Remodelling a minibinder against a TnsA endonuclease-like protein

The starting design was a 64-residue minibinder, two helices joined by a loop, set against the helices and strands of a TnsA endonuclease-like protein from Sphingobacteriaceae. Every structure and outcome here was computed, and none comes from an assay.

Target sequence: MMPHSENGVQVHFPDNNYFFFGNCAAYKVISAHSVKEMDICWLDTTLNTLWCVELKAFDDPSNAKFLQQDLSSGGIVKYWIDELYKKTLHTLCMLETDRSNTNSCIVQGITDQTIFKLVHLINVLPGQETWLQFIQDELRIMLKPILAIYNVHSLTVIPYSLAKNKAILPWIV

Starting design: SLEEEERRIQEQIEEKLAQMTVVSIEKLMTDDEEDEDEDDEELDRLSAQLRELIRQLREVKRQQ

The predicted pose of the binder on its target:
């Protein structure tokens, strides 16, 4: 039960019931086609919930001004939205093709009744926390039909510092 | 002045984003499907208000 850290963001799941798409043989076959995936997935067997988690940093000091101005014109905010969209979509596609548990890298116990919850856990500079909700709003709109098709009940883009400080989820450390 | 109007709209955008954060956290932490649907409806309402504020901000900036 080792903690997992990327981009200054740390999670510590209570058991070893997690997997990385990057370690899957099926993913290695398709990675040459620019497939993007969320970083780690953990199956909570008590709640029958698969958490798919992205650990990302958006911490360049120049971004504070740019994020606010970029609402008017696009640019770097559009790039981040596009990247998170791709990661969400590709993760869901890969889960659906492996849902029958034919890929040995995916943990056992995922069924058609398993609840999917997707979290983009973003390390940002102080003062940028609420602007992630603009990114989440755009993703909600863009992904709405896809989330309905895959029966995903939660897509969240949340600042790492907020999640950690409020103890929103026990595995965010 | 237009500068004061721009600041007022920016403050309203920040307030709206903060409200959306609270609803998103509530939704993330609930297992009740009816409460999730209510949170989604609230997020949709807040989203429409946010987009109107952004439209207003763009118009004020264009006039400057």
């Amino acid at each position: 039960m080792m903690p997992h850290s990327e981009n200054g963001v740390q999670v510590h799941f209570p058991d070893n019931n997690y997997f990385f798409f990057g370690n899957c043989a099926a993913y290695k076959v398709i990675s040459a086609h620019s497939v993007k995936e969320m970083d780690i997935c953990w199956l909570d067997t008590t709640l029958n919930t698969l958490w798919c988690v992205e650990l990302k940093a958006f911490d360049d000091p120049s971004n504070a001004k740019f994020l606010q101005q970029d609402l008017s014109s696009g640019g770097i905010v559009k790039y981040w939205i596009d990247e998170l969209y791709k990661k969400t979509l590709h993760t869901l596609c890969m889960l659906e093709t492996d849902r029958s548990n034919t890929n040995s890298c995916i943990v056992q116990g995922i069924t058609d009744q398993t609840i999917f919850k997707l979290v983009h856990l973003i390390n940002v500079l102080p003062g940028q926390e609420t602007w992630l909700q603009f990114i989440q709003d755009e993703l909600r709109i863009m992904l709405k039909p896809i989330l309905a098709i895959y029966n995903v009940h939660s897509l969240t883009v949340i600042p790492y510092s907020l999640a950690k400080n409020k103890a929103i989820l026990p595995w965010i450390v | 002045s237009l500068e004061e109007e721009e600041r007022r709209i920016q403050e309203q955008i920040e307030e709206k984003l903060a409200q959306m954060t609270v609803v998103s956290i509530e939704k993330l932490m609930t297992d009740d499907e009816e409460d999730e649907d209510e949170d989604d409806e609230e997020l949709d309402r807040l989203s429409a208000q946010l987009r109107e504020l952004i439209r207003q901000l763009r118009e004020v900036k264009r006039q400057q």

The binder's first helix ran from the target's Gln133 and Phe134 to a patch around Trp51, Thr156 and Ile168. Its second helix formed salt bridges with the target's Asp137, Glu138, Arg140 and Lys144. Each round mutated the parent sequence, meaning the best design so far.

Round 1 tried L57R, which was predicted to make recognition of the target deteriorate sharply. Leu57, in the binder's second helix, had no steady target contact, and the arginine variant could not be placed reliably. The contacts do not explain this loss.

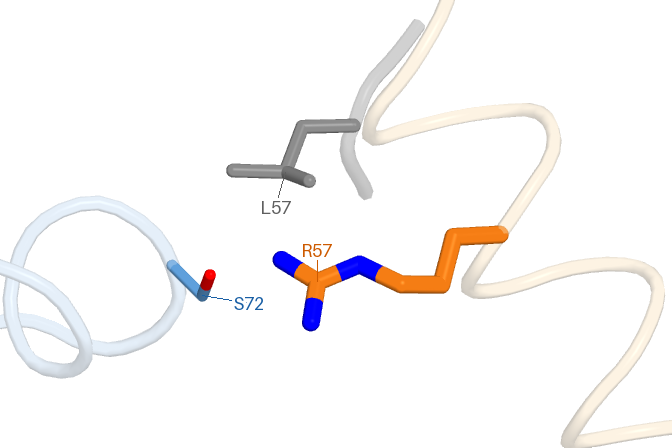
L57R overlaid on the parent's pose near Ser72, with the old side chain gray, the new one orange and target residues blue. These views use one predicted model apiece and draw its polar contacts as dashes; the description keeps to bonds found in a majority of the models.

In round 2, I54L was computed against the parent sequence, and the outcome was flat for binding. Both side chains rested against the target's Phe134, which apparently accepted either hydrophobic shape. The parent was kept.

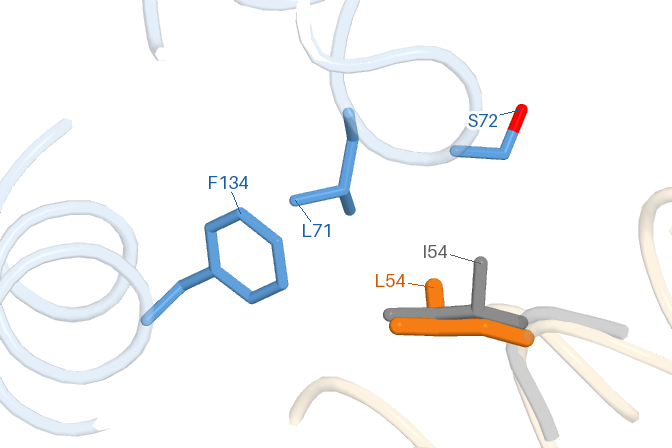
I54L with the target's Leu71, Ser72 and Phe134.

Round 3 combined M20K, R51Q and R58T, which likely disfavored complex formation strongly. Met20 had lain against the target's Gln133 and Asp137, Arg51 had paired with Asp137 and Glu138, and Arg58 had touched Ser72. No dependable pose emerged, and the blame could not be divided.

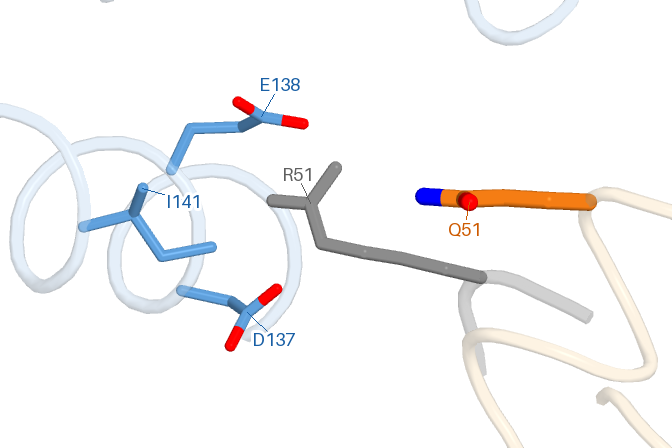
R51Q overlaid on the parent's pose beside the target's Asp137, Glu138 and Ile141.

For the M20H variant of round 4, predicted binding deteriorated greatly, and its placement was uncertain. A rigid, polar ring may be a poor substitute for flexible methionine against the target's Gln133 and Asp137.

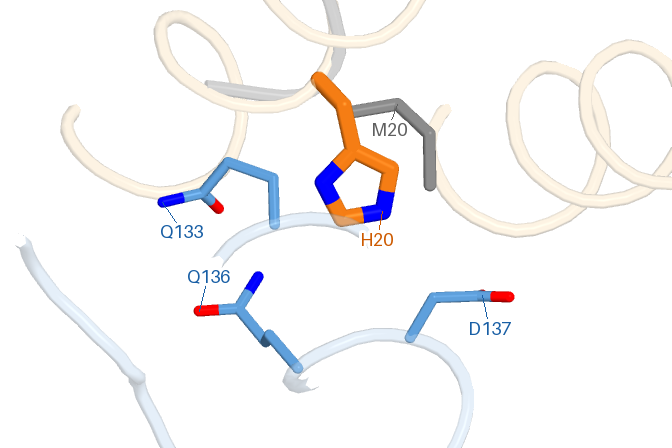
M20H with the target's Gln133, Gln136 and Asp137.

Round 5 brought L28M, M29Q and I54L, a variant predicted to bind more tightly than the parent sequence. Leu28 had touched the target's Trp51, Thr156 and Ile168. Met28 traded Ile168 for Val119 and Leu169, and its backbone hydrogen-bonded to Lys117. Gln29 kept methionine's contact with the target's Ile168 and added a hydrogen bond to its backbone, while Leu54 reached Leu71 as well as Phe134. Since I54L alone had been neutral, the first-helix pair seemed the likelier source of the gain. All three were carried forward.

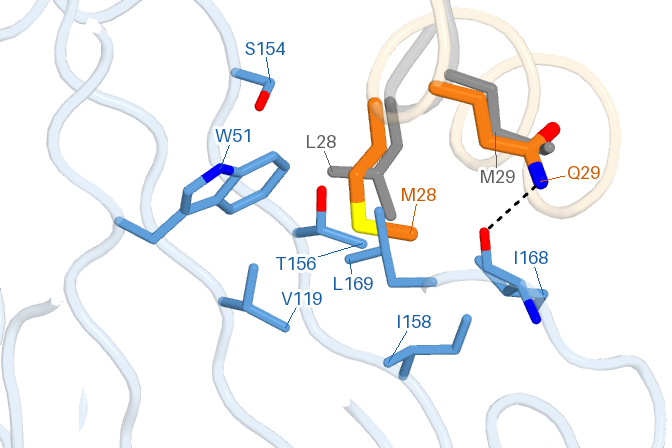
L28M and M29Q among the target's Trp51, Val119, Thr156, Ile168 and Leu169.

In round 6, S24N, L54S and K61R pushed predicted binding far downward, leaving no trustworthy pose. Ser24 had hydrogen-bonded to the target's Gln133 and Gln136, Leu54 had covered Leu71 and Phe134, and Lys61 had paired with Asp70. Crowding at binder position 24 or lost hydrophobic cover at 54 could have been responsible.

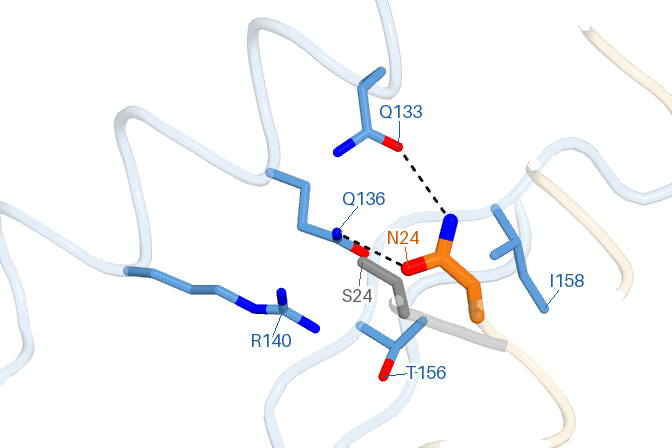
S24N near the target's Gln133, Gln136 and Thr156.

With D31M, S47N and R51W in round 7, recognition was expected to deteriorate severely. The binder's Asp31, in the loop, had touched the target's Leu47, while its Ser47 and Arg51 both engaged Asp137. Tryptophan cannot replace a salt bridge, but with three mutations and no reliable structure, the cause stayed open.

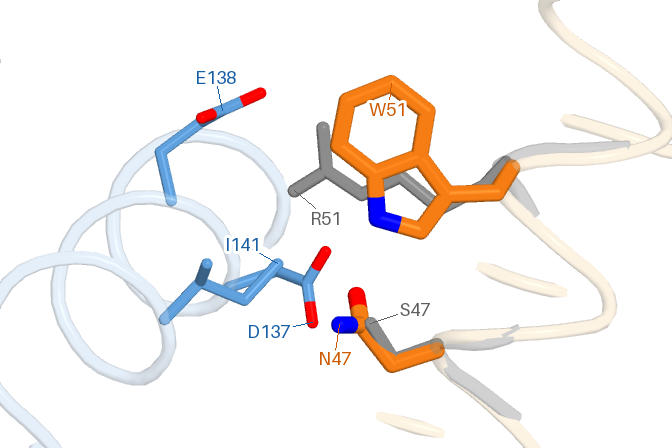
R51W and S47N overlaid on the parent's pose by the target's Asp137, Glu138 and Ile141.

Round 8 compared L17N, M28V and E36Q with the parent sequence, and the computed outcome was strongly negative for binding. Asn17 lost leucine's contact with the target's Phe134. Val28 still touched Trp51 but no longer Val119, Thr156 or Leu169, and Gln36 gave up a salt bridge to Lys117 and a hydrogen bond to His153. Thinner hydrophobic packing was a plausible cause, though no mutation was isolated.

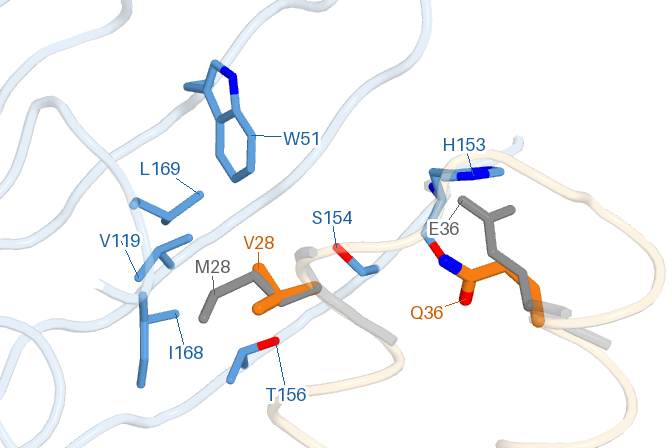
M28V and E36Q with the target's Trp51, Val119, His153, Thr156 and Leu169.

T21E, in round 9, likely disfavored complex formation by a wide margin. Thr21 had hydrogen-bonded to the target's Gln133, and the variant found no convincing pose. A longer, charged side chain may not have fitted there.

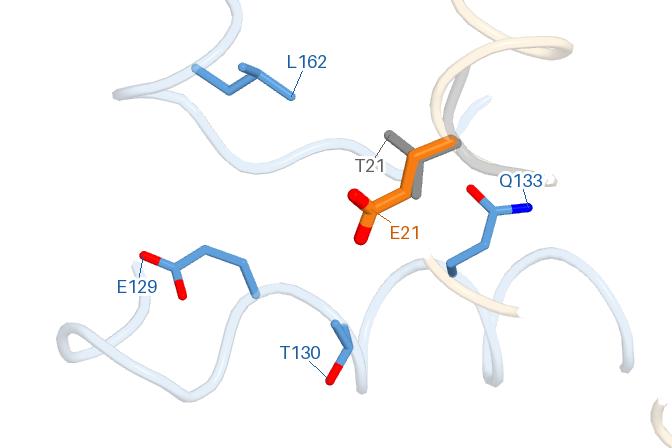
T21E overlaid on the parent's pose near the target's Glu129, Thr130, Gln133 and Leu162.

For the K27L variant of round 10, binding probably improved. Lys27 had hydrogen-bonded to the backbone of the target's His153, whereas leucine settled against Ser154. Nearby, the binder's Met28 exchanged Trp51 and Leu169 for Ile168, and its Asp40 gained a backbone hydrogen bond to Arg140. Nonpolar packing at this strand edge may have been worth more than lysine's bond, especially with the positive Arg140 close by. The variant became the parent sequence.

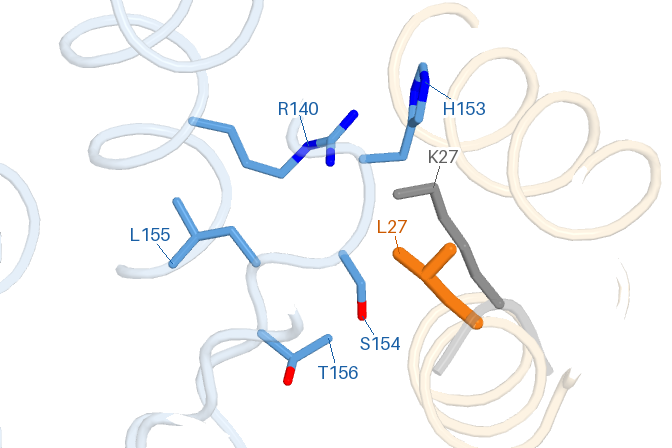
K27L with the target's Arg140, His153 and Ser154.

Taken alone, L54V in round 11 may well have bound as tightly as the parent sequence. The shorter valine only grazed the target's Phe134, suggesting that close packing from this position was not essential. Leucine stayed.

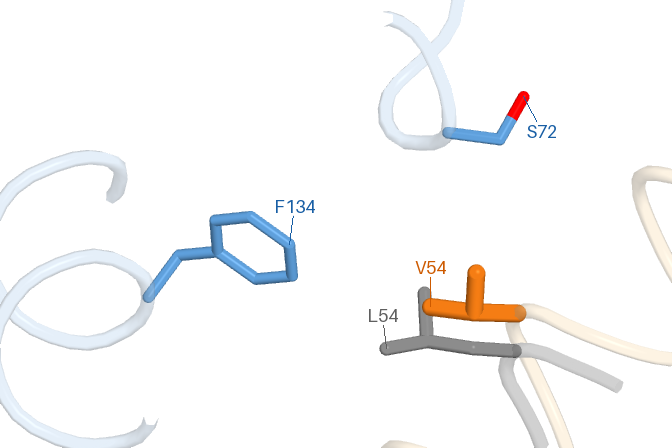
L54V with the target's Ser72 and Phe134.

In round 12, E36Q, D37R and R51Q pushed predicted binding upward. Gln36 lost glutamate's salt bridge to the target's Lys117 and made only glancing contacts. Arg37 reached the target's His153, where aspartate had made no steady contact. Gln51 replaced salt bridges to Asp137 and Glu138 with a hydrogen bond to Asp137, still touching Ile141. The new His153 contact, or less crowding of negative charge in this acidic binder segment, might have helped. All three entered the parent sequence.

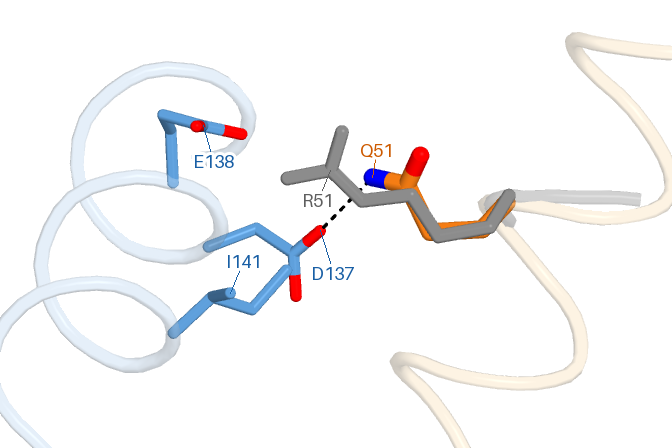
R51Q with the target's Asp137, Glu138 and Ile141.

Round 13 introduced L17I, S47N and L54Q, and recognition was predicted to deteriorate. Ile17 kept leucine's contacts and added the target's Thr130, while Gln54 set a polar amide against Phe134. Asn47 touched Asp137 and Ile141 but lacked serine's hydrogen bond, and the binder's Met20 and Leu50 also let go of Asp137. A looser hold on that residue may have mattered.

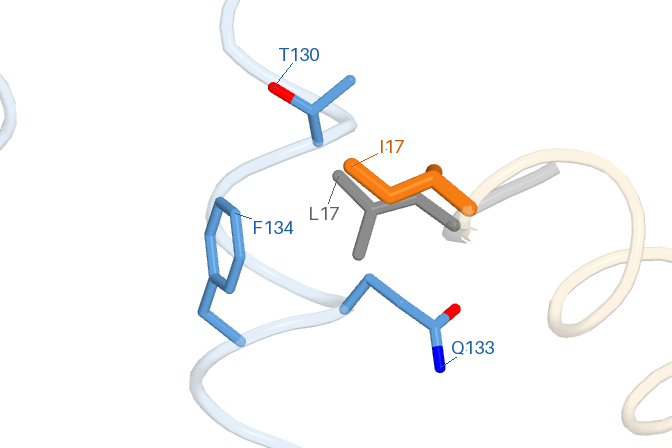
L17I with the target's Thr130, Gln133 and Phe134.

In round 14, the reversion Q51R was computed to be flat for binding. Arginine restored the salt bridges to the target's Asp137 and Glu138, but exposed ion pairs often add little. This suggested that the round 12 gain came from binder positions 36 and 37. Glutamine was retained.

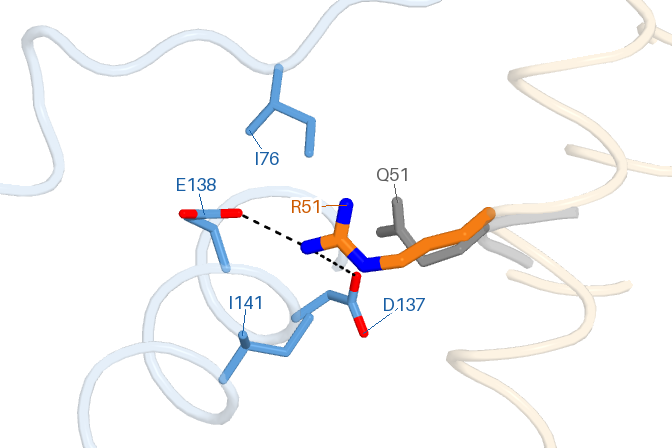
Q51R with the target's Asp137, Glu138 and Ile141.

Round 15 joined I13E, M28F and R58K, which likely disfavored complex formation heavily and gave no credible pose. Ile13 had leaned on the target's Phe134, Met28 had nestled among Val119, Thr156, Ile158, Ile168 and Leu169, and Arg58 had only brushed Ser72. A charge beside Phe134 or a stiff ring in the pocket were the likelier problems.

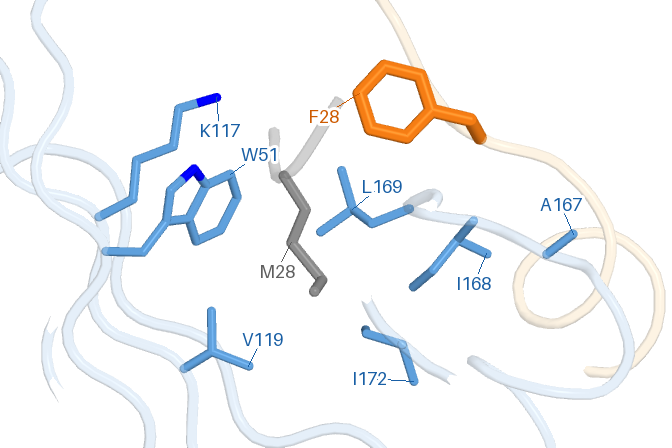
M28F overlaid on the parent's pose among the target's Trp51, Val119, Ile168 and Leu169.

For the L17D, S24Q and D40Q variant of round 16, modelled binding deteriorated steeply. Asp17 lost the target's Phe134, while Gln24 kept serine's hydrogen bond to Gln136. Gln40 hydrogen-bonded to Arg140 and the His153 backbone but could not reproduce aspartate's salt bridges to Arg140 and Lys144. Either loss could have contributed.

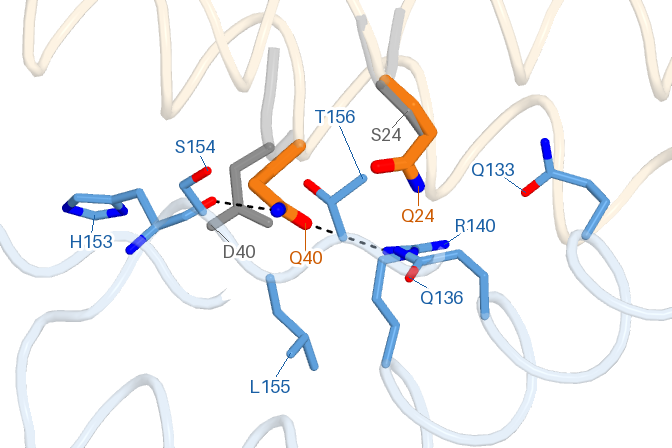
D40Q and S24Q with the target's Gln136, Arg140 and His153.

Taken alone, S24K in round 17 was predicted to bind far less tightly than the parent sequence. Lysine kept serine's bond to the target's Gln136 and also reached Gln133, Val157 and Ile158. However, the binder shifted, and its Met20, Leu27 and Met28 lost Asp137, His153 and Ile168, respectively. The long side chain seemed to gain contacts at its neighbors' expense.

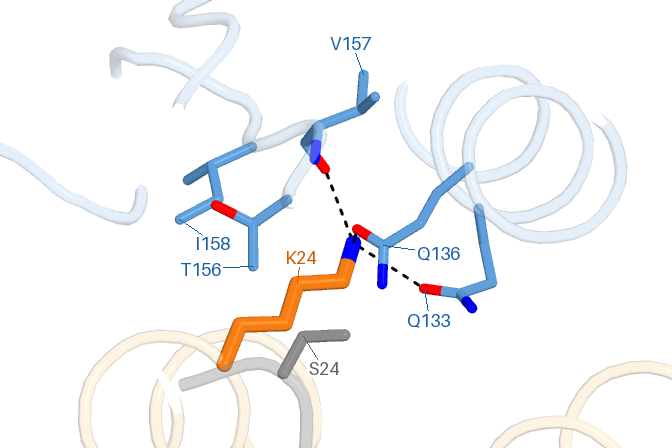
S24K with the target's Gln133, Gln136, Val157 and Ile158.

In round 18, L17I, M20L and M28T pushed predicted binding far downward. The pose moved, taking Ile17 off the target's Gln133 and Phe134 and Leu20 off Asp137. Thr28 touched Trp51 and Thr156 but missed Val119, Ile158, Ile168 and Leu169. Like valine, it was perhaps too short for the pocket, though neither was tested alone.

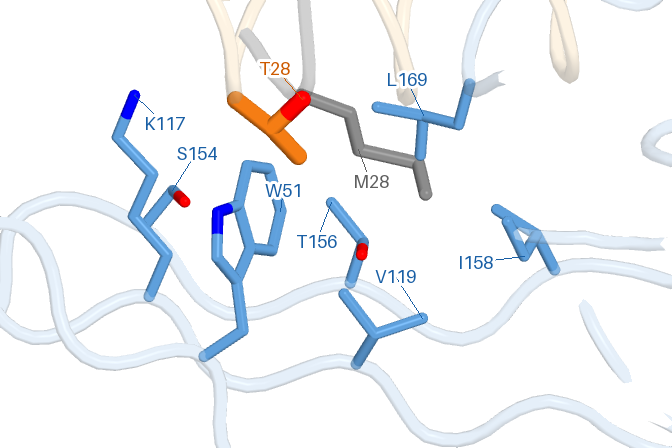
M28T with the target's Trp51, Val119, Thr156, Ile158 and Leu169.

The best design was the round 12 variant, carrying K27L, L28M, M29Q, E36Q, D37R, R51Q and I54L. It was predicted to bind far better than the start, with a confidently modelled interface.

Final design: SLEEEERRIQEQIEEKLAQMTVVSIELMQTDDEEDQREDDEELDRLSAQLQELLRQLREVKRQQ

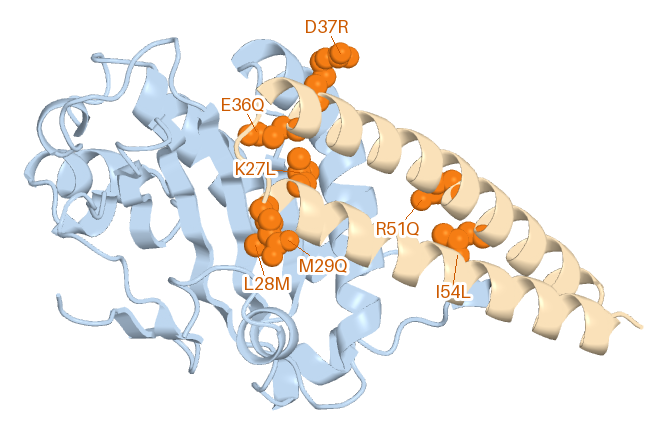
The final complex, with the target pale blue, the binder pale orange and side chains that differ from the start as orange spheres.

For this target, the predictions favored a long, flexible hydrophobic side chain at binder position 28, reaching the target's Val119, Ile168 and Leu169, flanked by leucine at 27 and a hydrogen-bonding glutamine at 29. The best design also set nonpolar residues at 13, 17, 50 and 54 against the target's Phe134, acids at 40 and 44 against Arg140 and Lys144, serine at 47 against Asp137, and arginine at 37 against His153, although most of these were never varied alone. Binder position 51 accepted arginine or glutamine, and 54 accepted isoleucine, leucine or valine. Single mutations argued for keeping the binder's Met20, Thr21, Ser24 and Leu57, and against histidine at 20 or long, charged replacements at the other three. Combined mutations cautioned, less certainly, against short or aromatic side chains at 28 and polar ones facing the target's Phe134.